Editing an antibody against a DUF371 protein

We start with an antibody Fv that sits on a patch of loops and short stretches of strand on its target, a DUF371 domain-containing protein from Thermococci. Every structure and every effect on binding here comes from computation, not measurement.

The target sequence: MIKETIICYGHENVKATHRSTLEITKEDYLTPRGDCIICIKANKALKDLSDELKEALKKGKKIKIRIIVDDIVDELEAFGDERLSFESDVSMVIRKSDYVDGRTLAVKANKAAKDIKRELVEKLKNPGQKVIVEIIVE

The starting design: VH: QVQLQESGPGLVKPSQTLSLTCSFSGFSGYYNSLNFGWIRQPSGKGLEWLAHIDDFDKKNYNPSLKSRLTISKDTSKNQVSLKITSVTAADTAVYFCARLGHADLDFDSWGQGTLVTVSS VL: DIQMTQSTSSLSASVGDRVTITCRASQSIDERLNWYQQKPGKAVKLLIYWADTLESGVPSRFSGSGSGTDYTLTISSLQQEDFATYFCQQFLEPPVTFGQGTKLEIK

Modelled complex:
């Protein structure tokens, strides 16, 4: 079992309304146009992920992603892909499609930003709200 | 506001290499979202995707044309370029550059296009 | 390759009309479809992505629907600025392919 933990924070402009992607970023700002972003000021981006996790993802392994805000948890499933490059030192993007670029963490996800529990998203609109994101390979 | 402007030779002879340049400006500093592609449209016909390139120089080509295409990006000059080798009359088209949005393969900003004619 | 077919190449309508434009894929594309608007001498504009989701800044009179192989773009009350050519585009698998376009002309 491989487990990677990312810590990030909410922002008043979090909408989480994008239908096909979900994004976590190290950047410290968010405009209303960033509708795929669920949290900012992340302590890790793709480049910072462990080599063990990167190897599993390049083999196309199934992953579970847990988004934890206080006592509220939402989960999604997605897949790695052999085309993943893990080049971004700024962000990571989870996609419902199988499109891969230098920002892509995982593809064929069963949820995007729009699908995250609205109860959880309302908490994400608080700039001080701590968010724990876990990436799990079993 | 994002702006894209294509530049090309207008007329190219068969068997030569077609070179296209797209100048881009008006970006807000989201440099990891500056993915660009090229799409072409023969007169009175549909659109054909050619290639795209991301911020990390990862290149994706239409498989049917891959051996003839080279895409590149020079961010210091705010330019994206496309080369097509060994052109024929079938390569006569309006050529567009476009930005990929932060969603999947949605081309959310396009240039006006530039006509290239392949003729002897 | 997945072929995208827009069976109507030209459509005439009046301001205020409700207009429906259709697009058919050669195989199921599971809603991986975008719609674009093209006017002569102007940049192409993304209207709808993932079959039914409006791009930011697109008027609410535009809507998309469909599943499987059959998709539609609807303009609920046609405005003067909506006379243009409309293209669908699939992104289920490479190569990305477009329909031939439907030209919407003033009656």
């Amino acid at each position: 079992m491989i487990k990677e933990t990312i810590i990030c924070y909410g922002h008043e402009n979090v909408k989480a309304t994008h239908r096909s992607t979900l994004e976590i970023t190290k950047e410290d700002y968010l405009t209303p146009r960033g509708d795929c972003i669920i949290c900012i000021k992340a302590n890790k981006a793709l480049k910072d992920l462990s080599d063990e996790l990167k190897e599993a993802l390049k083999k196309g392994k199934k992953i579970k992603i847990r988004i934890i805000v206080d006592d509220i948890v939402d989960e999604l499933e997605a897949f790695g892909d052999e085309r993943l490059s893990f080049e971004s030192d700024v962000s990571m993007v989870i996609r419902k499609s199988d499109y891969v670029d230098g920002r892509t963490l995982a593809v064929k996800a069963n949820k995007a930003a729009k699908d995250i529990k609205r109860e959880l998203v309302e908490k994400l609109k608080n700039p001080g709200q701590k968010v724990i994101v876990e990436i799990i390979v079993e | 506001q994002v702006q894209l402007q294509e530049s090309g030779p207008g007329l190219v002879k068969p068997s030569q290499t077609l070179s296209l340049t797209c100048s881009f400006s008006g970006f807000s500093g989201y440099y990891n979202s500056l993915n660009f592609g090229w799409i072409r449209q023969p007169s009175g016909k549909g659109l054909e995707w050619l290639a795209h390139i991301d911020d990390f120089d990862k290149k994706n080509y239409n498989p049917s044309l891959k051996s003839r295409l080279t895409i590149s990006k020079d961010t210091s000059k705010n330019q994206v370029s496309l080369k097509i080798t060994s052109v024929t009359a079938a390569d006569t088209a309006v050529y567009f550059c476009a930005r990929l949005g932060h969603a999947d393969l949605d081309f959310d900003s396009w240039g006006q296009g530039t006509l290239v004619t392949v003729s002897s | 390759d997945i072929q995208m077919t827009q069976s109507t190449s030209s459509l005439s309508a009046s301001v205020g009309d409700r207009v429906t434009i259709t697009c058919r894929a050669s195989q199921s594309i599971d809603e991986r479809l975008n719609w674009y608007q093209q006017k002569p001498g102007k940049a192409v504009k993304l209207l709808i992505y993932w079959a039914d989701t409006l791009e930011s800044g697109v008027p609410s009179r535009f809507s998309g629907s469909g599943s499987g192989t059959d998709y539609t773009l609807t303009i609920s009350s046609l405005q003067q600025e909506d006379f243009a050519t409309y293209f669908c585009q699939q992104f289920l698998e490479p190569p990305v392919t477009f329909g031939q376009g439907t030209k919407l002309e003033i009656k």

Binder residues carry H: for the heavy chain or L: for the light chain, and are numbered sequentially along each chain, not by an antibody scheme. Residues without a prefix belong to the target.

In the heavy chain, CDR-H3 lays H:H102 against H18 and C36, pairs H:D104 with R95 in a salt bridge, and rests H:L105 on Y99. From CDR-H2, H:F56 covers E87, S88 and G102. The light chain gathers around R19, with salt bridges from L:E31 and L:D52 and the ring of L:W50 alongside. This is our initial working design, and each candidate is compared with the working design of the moment.

We begin with H:L105P, which is predicted to bind worse. The leucine lies against Y99, whereas the proline version cannot be placed on the target with confidence. Proline has less reach and restricts the backbone, so it may both lose that contact and bend CDR-H3.

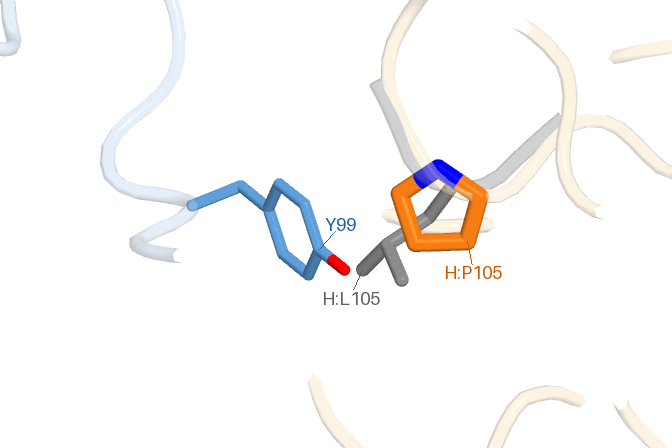
H:L105P beside Y99, with the old side chain in gray, the new one in orange and target residues in blue, as in all close-ups. Each close-up shows one of several predicted models, with close polar atoms joined by dashes; some don't hold up in repeat predictions, and the text doesn't count them.

Next is H:A103V, and it comes out far ahead in the prediction. Alanine only grazes H18, S20, T21 and R95, while valine settles against H18, C36 and V93. Its extra methyl groups probably fill a small, partly hydrophobic hollow. Nearby, H:D55 gains a salt bridge to R103, H:H102 trades C36 for E23 and R103, and H:D54 loses its packing with D101 and its hydrogen bond to G102. We carry the valine forward.

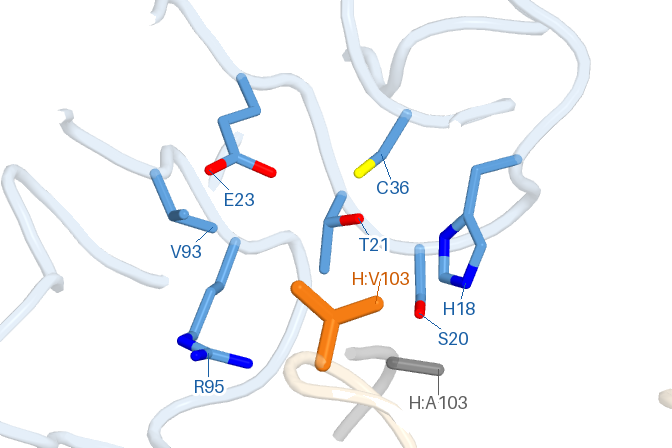
H:A103V among target residues including H18, C36 and V93.

With H:D104R, the predicted effect is strongly negative. In the working design, the aspartate now hydrogen-bonds to H18. Arginine still touches H18, but gives up that bond and brings a positive charge close to R33, where repulsion is likely. The packing of H:H102 with E23 and a hydrogen bond from L:T53 to R19 also go.

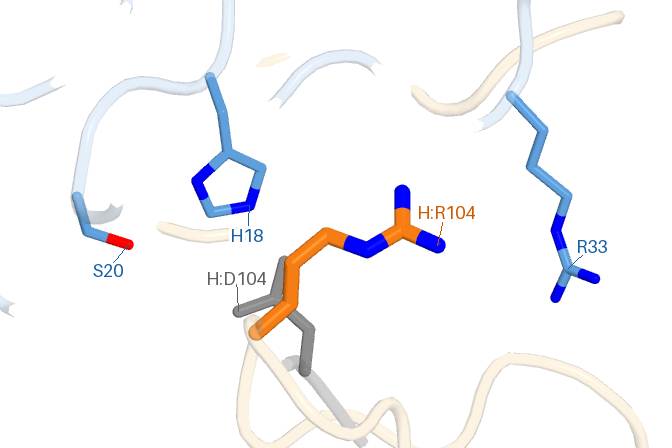
H:D104R with H18, S20 and R33 of the target.

Now take H:S33T, L:R32Y and L:P94L together. This candidate is expected to be a stronger binder. L:R32 by now only brushes S20, but the tyrosine lies against S20 and S97. L:L94 reaches Y99, where proline had no lasting contact, and H:T33 lacks even the serine's faint touch on R103. Meanwhile H:H52 packs and hydrogen-bonds with Y99, and H:D54 regains its bond to G102, although H:D108 and L:E55 lose salt bridges to R33. The new light-chain packing is a plausible cause, but we cannot separate the edits. All three enter the working design.

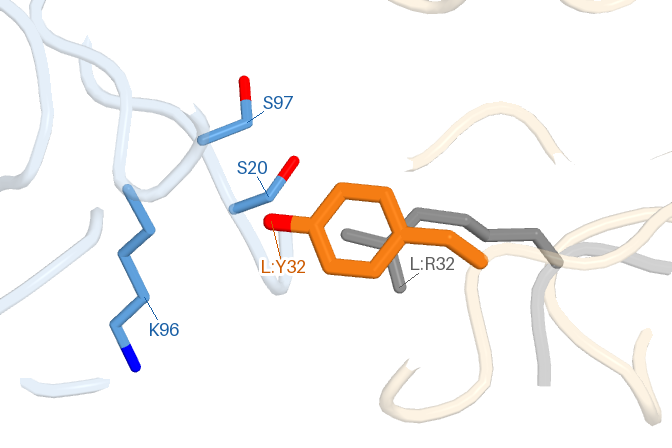
L:R32Y next to S20, K96 and S97.

The combination of H:Y31D, H:F56N and L:W50D falls far behind in the prediction. H:D31 abandons the tyrosine's contacts with Y29, G34 and I37, and L:D50 hardly reaches the target where tryptophan covered R19 and S20. H:N56 adds a hydrogen bond to the G102 backbone but leaves R103, which also loses its salt bridge with H:D55. Swapping three aromatic rings for small polar groups probably removes too much packing surface.

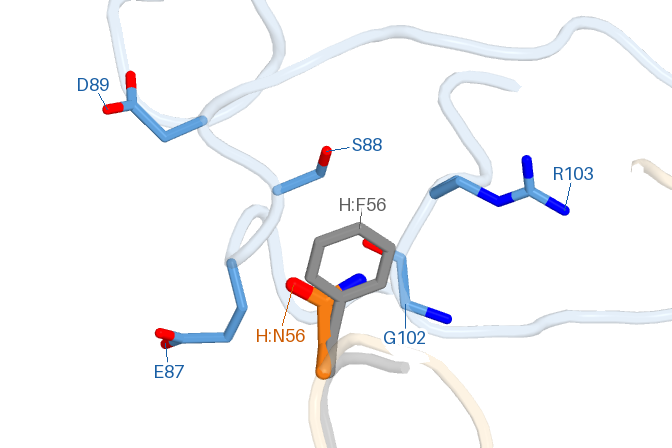
H:F56N facing E87, S88, G102 and R103.

For H:N60Y, the predicted effect is negative. Asparagine skims Y99 and V100, whereas tyrosine leans on Y99 and hydrogen-bonds to the V100 backbone. Over in CDR-H1, H:Y30 leaves R33 and takes over Y29 and I37 from H:Y31. The local gains do not explain the result, though that rearrangement may offset them.

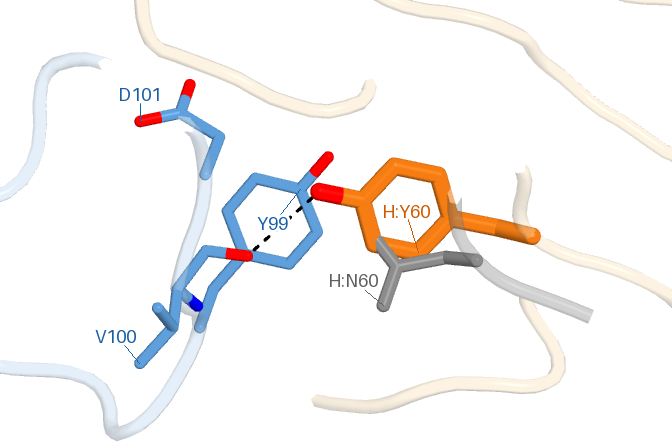
H:N60Y near Y99, V100 and D101.

H:D55Y is expected to make a much weaker binder. The aspartate forms a salt bridge with R103, and the tyrosine finds no stable partner in its place. H:H52 also stops packing against Y99. The likely lesson is that a negative charge opposite R103 is worth more here than a large ring.

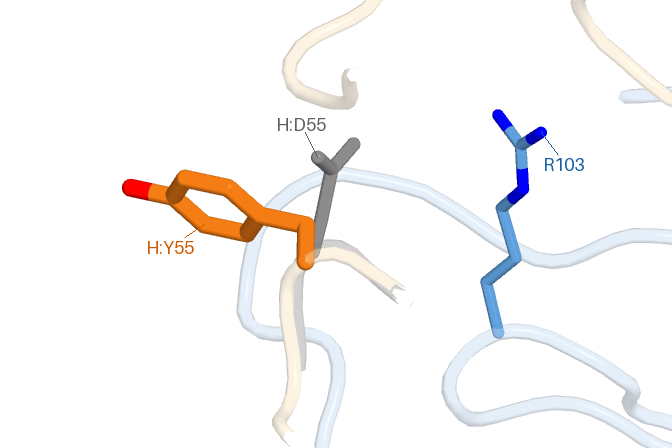
H:D55Y and the target's R103.

Back in CDR-H3, H:V103L is predicted to bind much worse. Valine at this stage touches H18, T21, C36 and V93. Leucine keeps H18, C36 and the backbone hydrogen bond to R95, but loses T21 and V93 despite being larger. Taken with the original alanine, this suggests a hollow with a definite shape: alanine underfills it, leucine fits awkwardly, and the compact, beta-branched valine suits it.

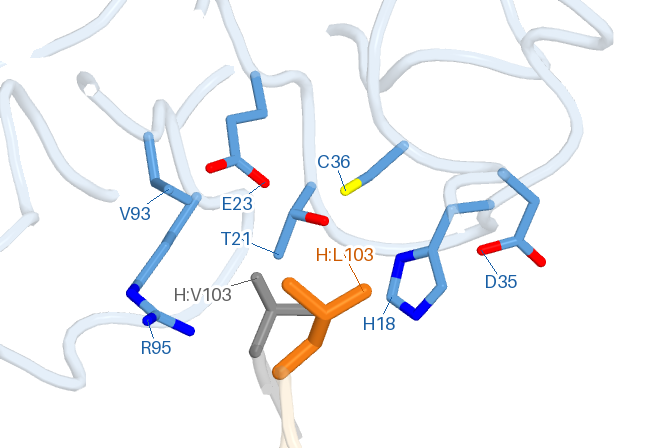
H:V103L surrounded by H18, T21, C36, V93 and R95.

A candidate carrying H:Y30V, H:D54S and H:N60S comes out far behind in the prediction. H:Y30 rests on R33 and G34, while the valine meets Y29 and T31 instead. Neither serine holds a contact with the target. Removing H:D54 relieves a close approach to the like-charged D101, but also sacrifices the hydrogen bond to the G102 backbone. Any relief seems outweighed, though we cannot say which edit costs most.

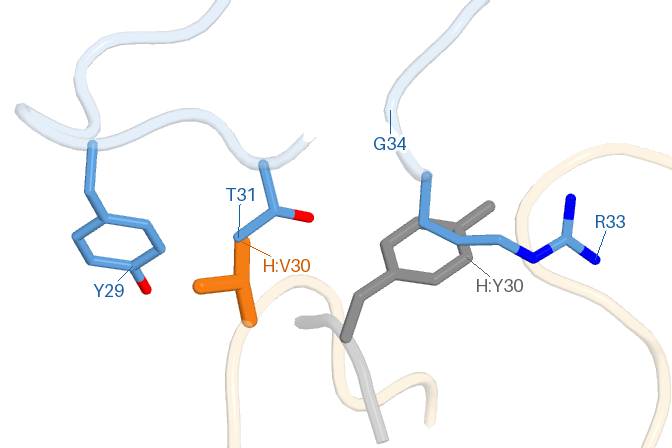
H:Y30V alongside Y29, T31, R33 and G34.

On the light chain, L:W50Y is expected to give a weaker binder. Tyrosine preserves the tryptophan's contacts with R19 and S20, and adds hydrogen bonds to H18, S20 and, through its backbone, R19. These contacts do not account for the outcome. Perhaps the broader indole ring covers the surface better, while new hydrogen bonds merely replace bonds to water.

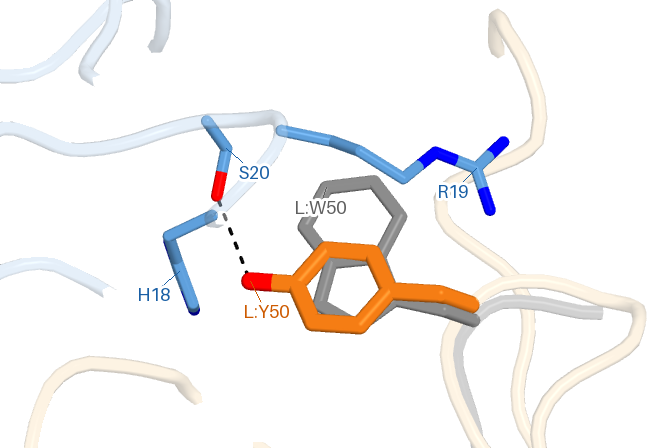
L:W50Y beside H18, R19 and S20.

Then comes H:N60E, which is predicted to bind worse. Of the asparagine's glancing contacts with Y99 and V100, glutamate retains only V100, and H:K58 slips off G102. It may be that this position has little use for a longer side chain, which would also fit the tyrosine result.

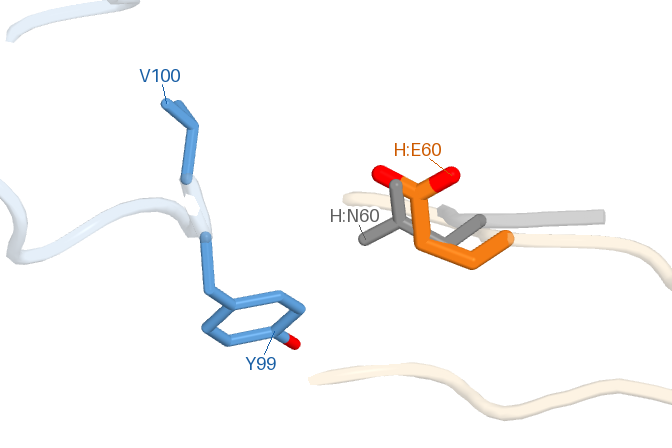
H:N60E with Y99 and V100.

H:D104L has a strongly negative predicted effect. Leucine's side chain cannot make the aspartate's hydrogen bond to H18, and no reliable binding arrangement emerges. The two side chains branch similarly, which hints that the carboxylate matters more than the shape.

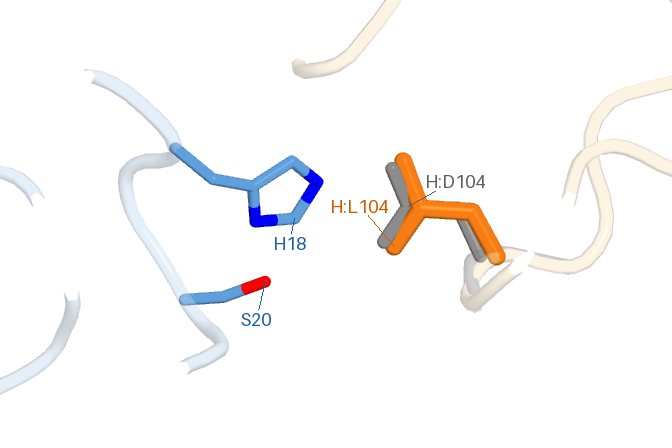
H:D104L near H18 and S20.

Put H:Y31F, H:K58F and H:L105K together, and we expect a much weaker binder. H:F31 keeps G34 and I37 but loses Y29. H:F58 adds S85 to the lysine's contacts with V100, D101 and G102, and H:K105 still lies on Y99. Elsewhere, the links from H:D55 to R103, H:H102 to E23 and L:T53 to R19 loosen or vanish. Those losses could contribute, as could placing a charge where leucine sat.

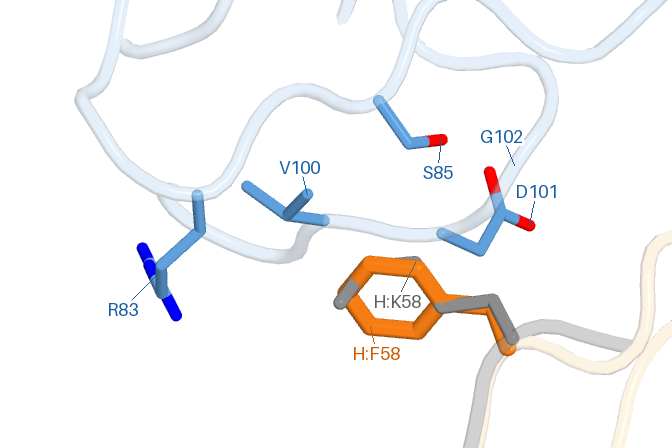
H:K58F by S85, V100, D101 and G102.

With H:D104H, the candidate lands far behind in the prediction. Where aspartate bonded to H18, histidine leaves us without a trustworthy model of the complex. Histidine can form hydrogen bonds, so polarity alone appears insufficient. Along with arginine and leucine, it points to a preference for a small acidic side chain.

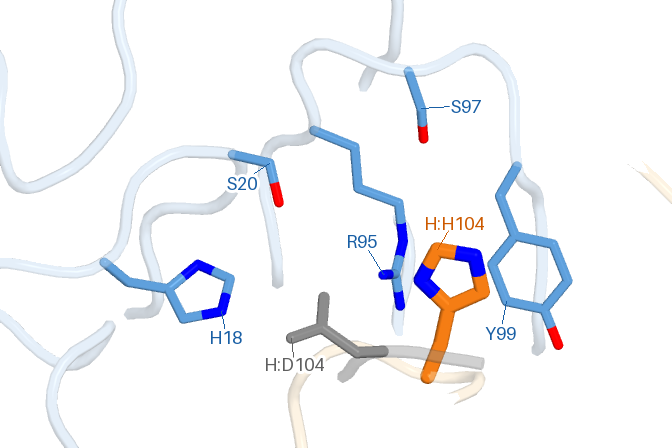
H:D104H amid H18, S20, R95, S97 and Y99.

Another candidate joins H:Y30E, H:F56H and H:H102L, and is predicted to bind far worse. In the working design, H:Y30 meets R33 and G34, H:F56 spans E87, S88, G102 and R103, and H:H102 hydrogen-bonds to E23. The edited antibody's position is too uncertain to read new contacts from. With all three heavy-chain CDRs changed, no single edit can take the blame.

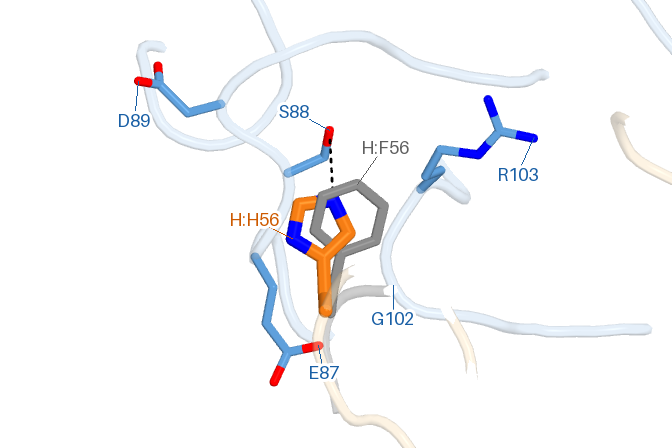
H:F56H opposite E87, S88, G102 and R103.

For H:H52P, H:F56T and L:E93D, the predicted effect is large and negative. Proline gives up the histidine's hydrogen bond and packing with Y99, threonine no longer reaches R103, and L:D93 stays clear of the target where glutamate approached the like-charged D98. The whole antibody shifts, regaining the salt bridges to R33 while L:Y32 leaves S20 and S97. Those bridges apparently cannot make up for the lost ring contacts.

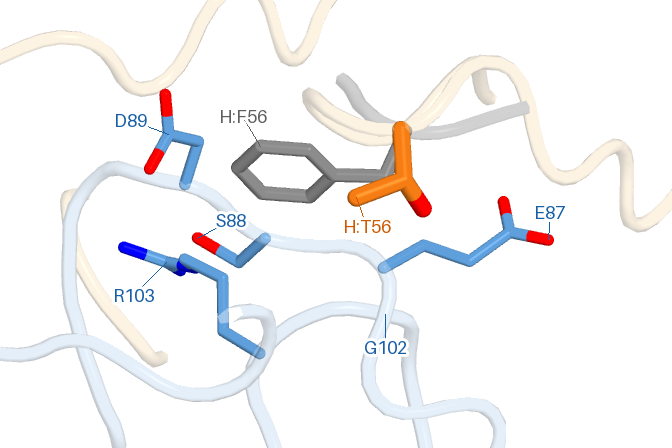
H:F56T with E87, S88, G102 and R103.

We turn to H:D106N, which comes out ahead in the prediction. Neither aspartate nor asparagine makes a lasting contact with the target, so the contacts offer no explanation. Removing the charge might help CDR-H3 hold its shape or alter longer-range electrostatics. The edit joins the working design.

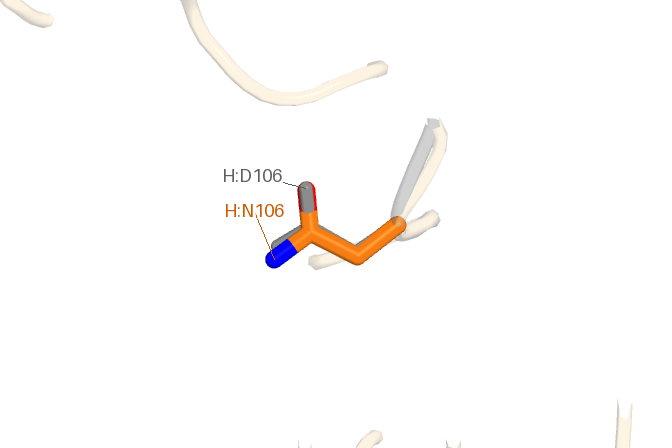
H:D106N, with no target residue close enough to be drawn.

That working design is the best overall. It carries H:S33T, H:A103V, H:D106N, L:R32Y and L:P94L, has a confidently modelled interface, and is predicted to bind far better than the starting design.

The final sequence: VH: QVQLQESGPGLVKPSQTLSLTCSFSGFSGYYNTLNFGWIRQPSGKGLEWLAHIDDFDKKNYNPSLKSRLTISKDTSKNQVSLKITSVTAADTAVYFCARLGHVDLNFDSWGQGTLVTVSS VL: DIQMTQSTSSLSASVGDRVTITCRASQSIDEYLNWYQQKPGKAVKLLIYWADTLESGVPSRFSGSGSGTDYTLTISSLQQEDFATYFCQQFLELPVTFGQGTKLEIK

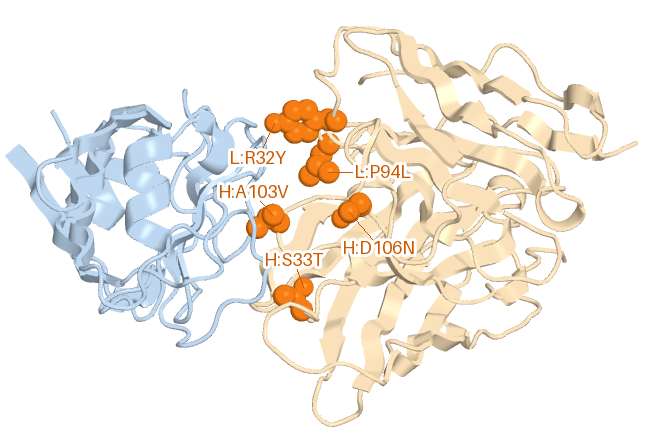
The final complex, with the target in pale blue, the binder in pale orange and side chains that differ from the start as orange spheres.

So what does this target want? In CDR-H3, the predictions favor a compact hydrophobic side chain, H:V103, against H18, T21, C36 and V93, and next to it a small acid, H:D104, bonded to H18. They favor leucine over proline at H:L105, and a neutral H:N106 over aspartate. In CDR-H2, they favor a negative charge, H:D55, opposite R103, and on the light chain the broad ring of L:W50 over R19 and S20. Each of these preferences is supported by an edit made alone.

The grouped edits suggest, less firmly, keeping rings at H:Y30, H:Y31, H:F56, H:H102 and L:Y32, and enclosing Y99 with H:H52 and L:L94 as well as H:L105. The salt bridges from L:E31 and L:D52 to R19 are present at both start and finish, though neither position is tested.

The predictions argue against overfilling the valine's hollow, replacing the acids that face H18 and R103, and shrinking the aromatic side chains. They also argue against choosing an edit just because it adds hydrogen bonds, as H:N60Y and L:W50Y do. On this surface, they favor side chains whose shape and charge match their neighbors.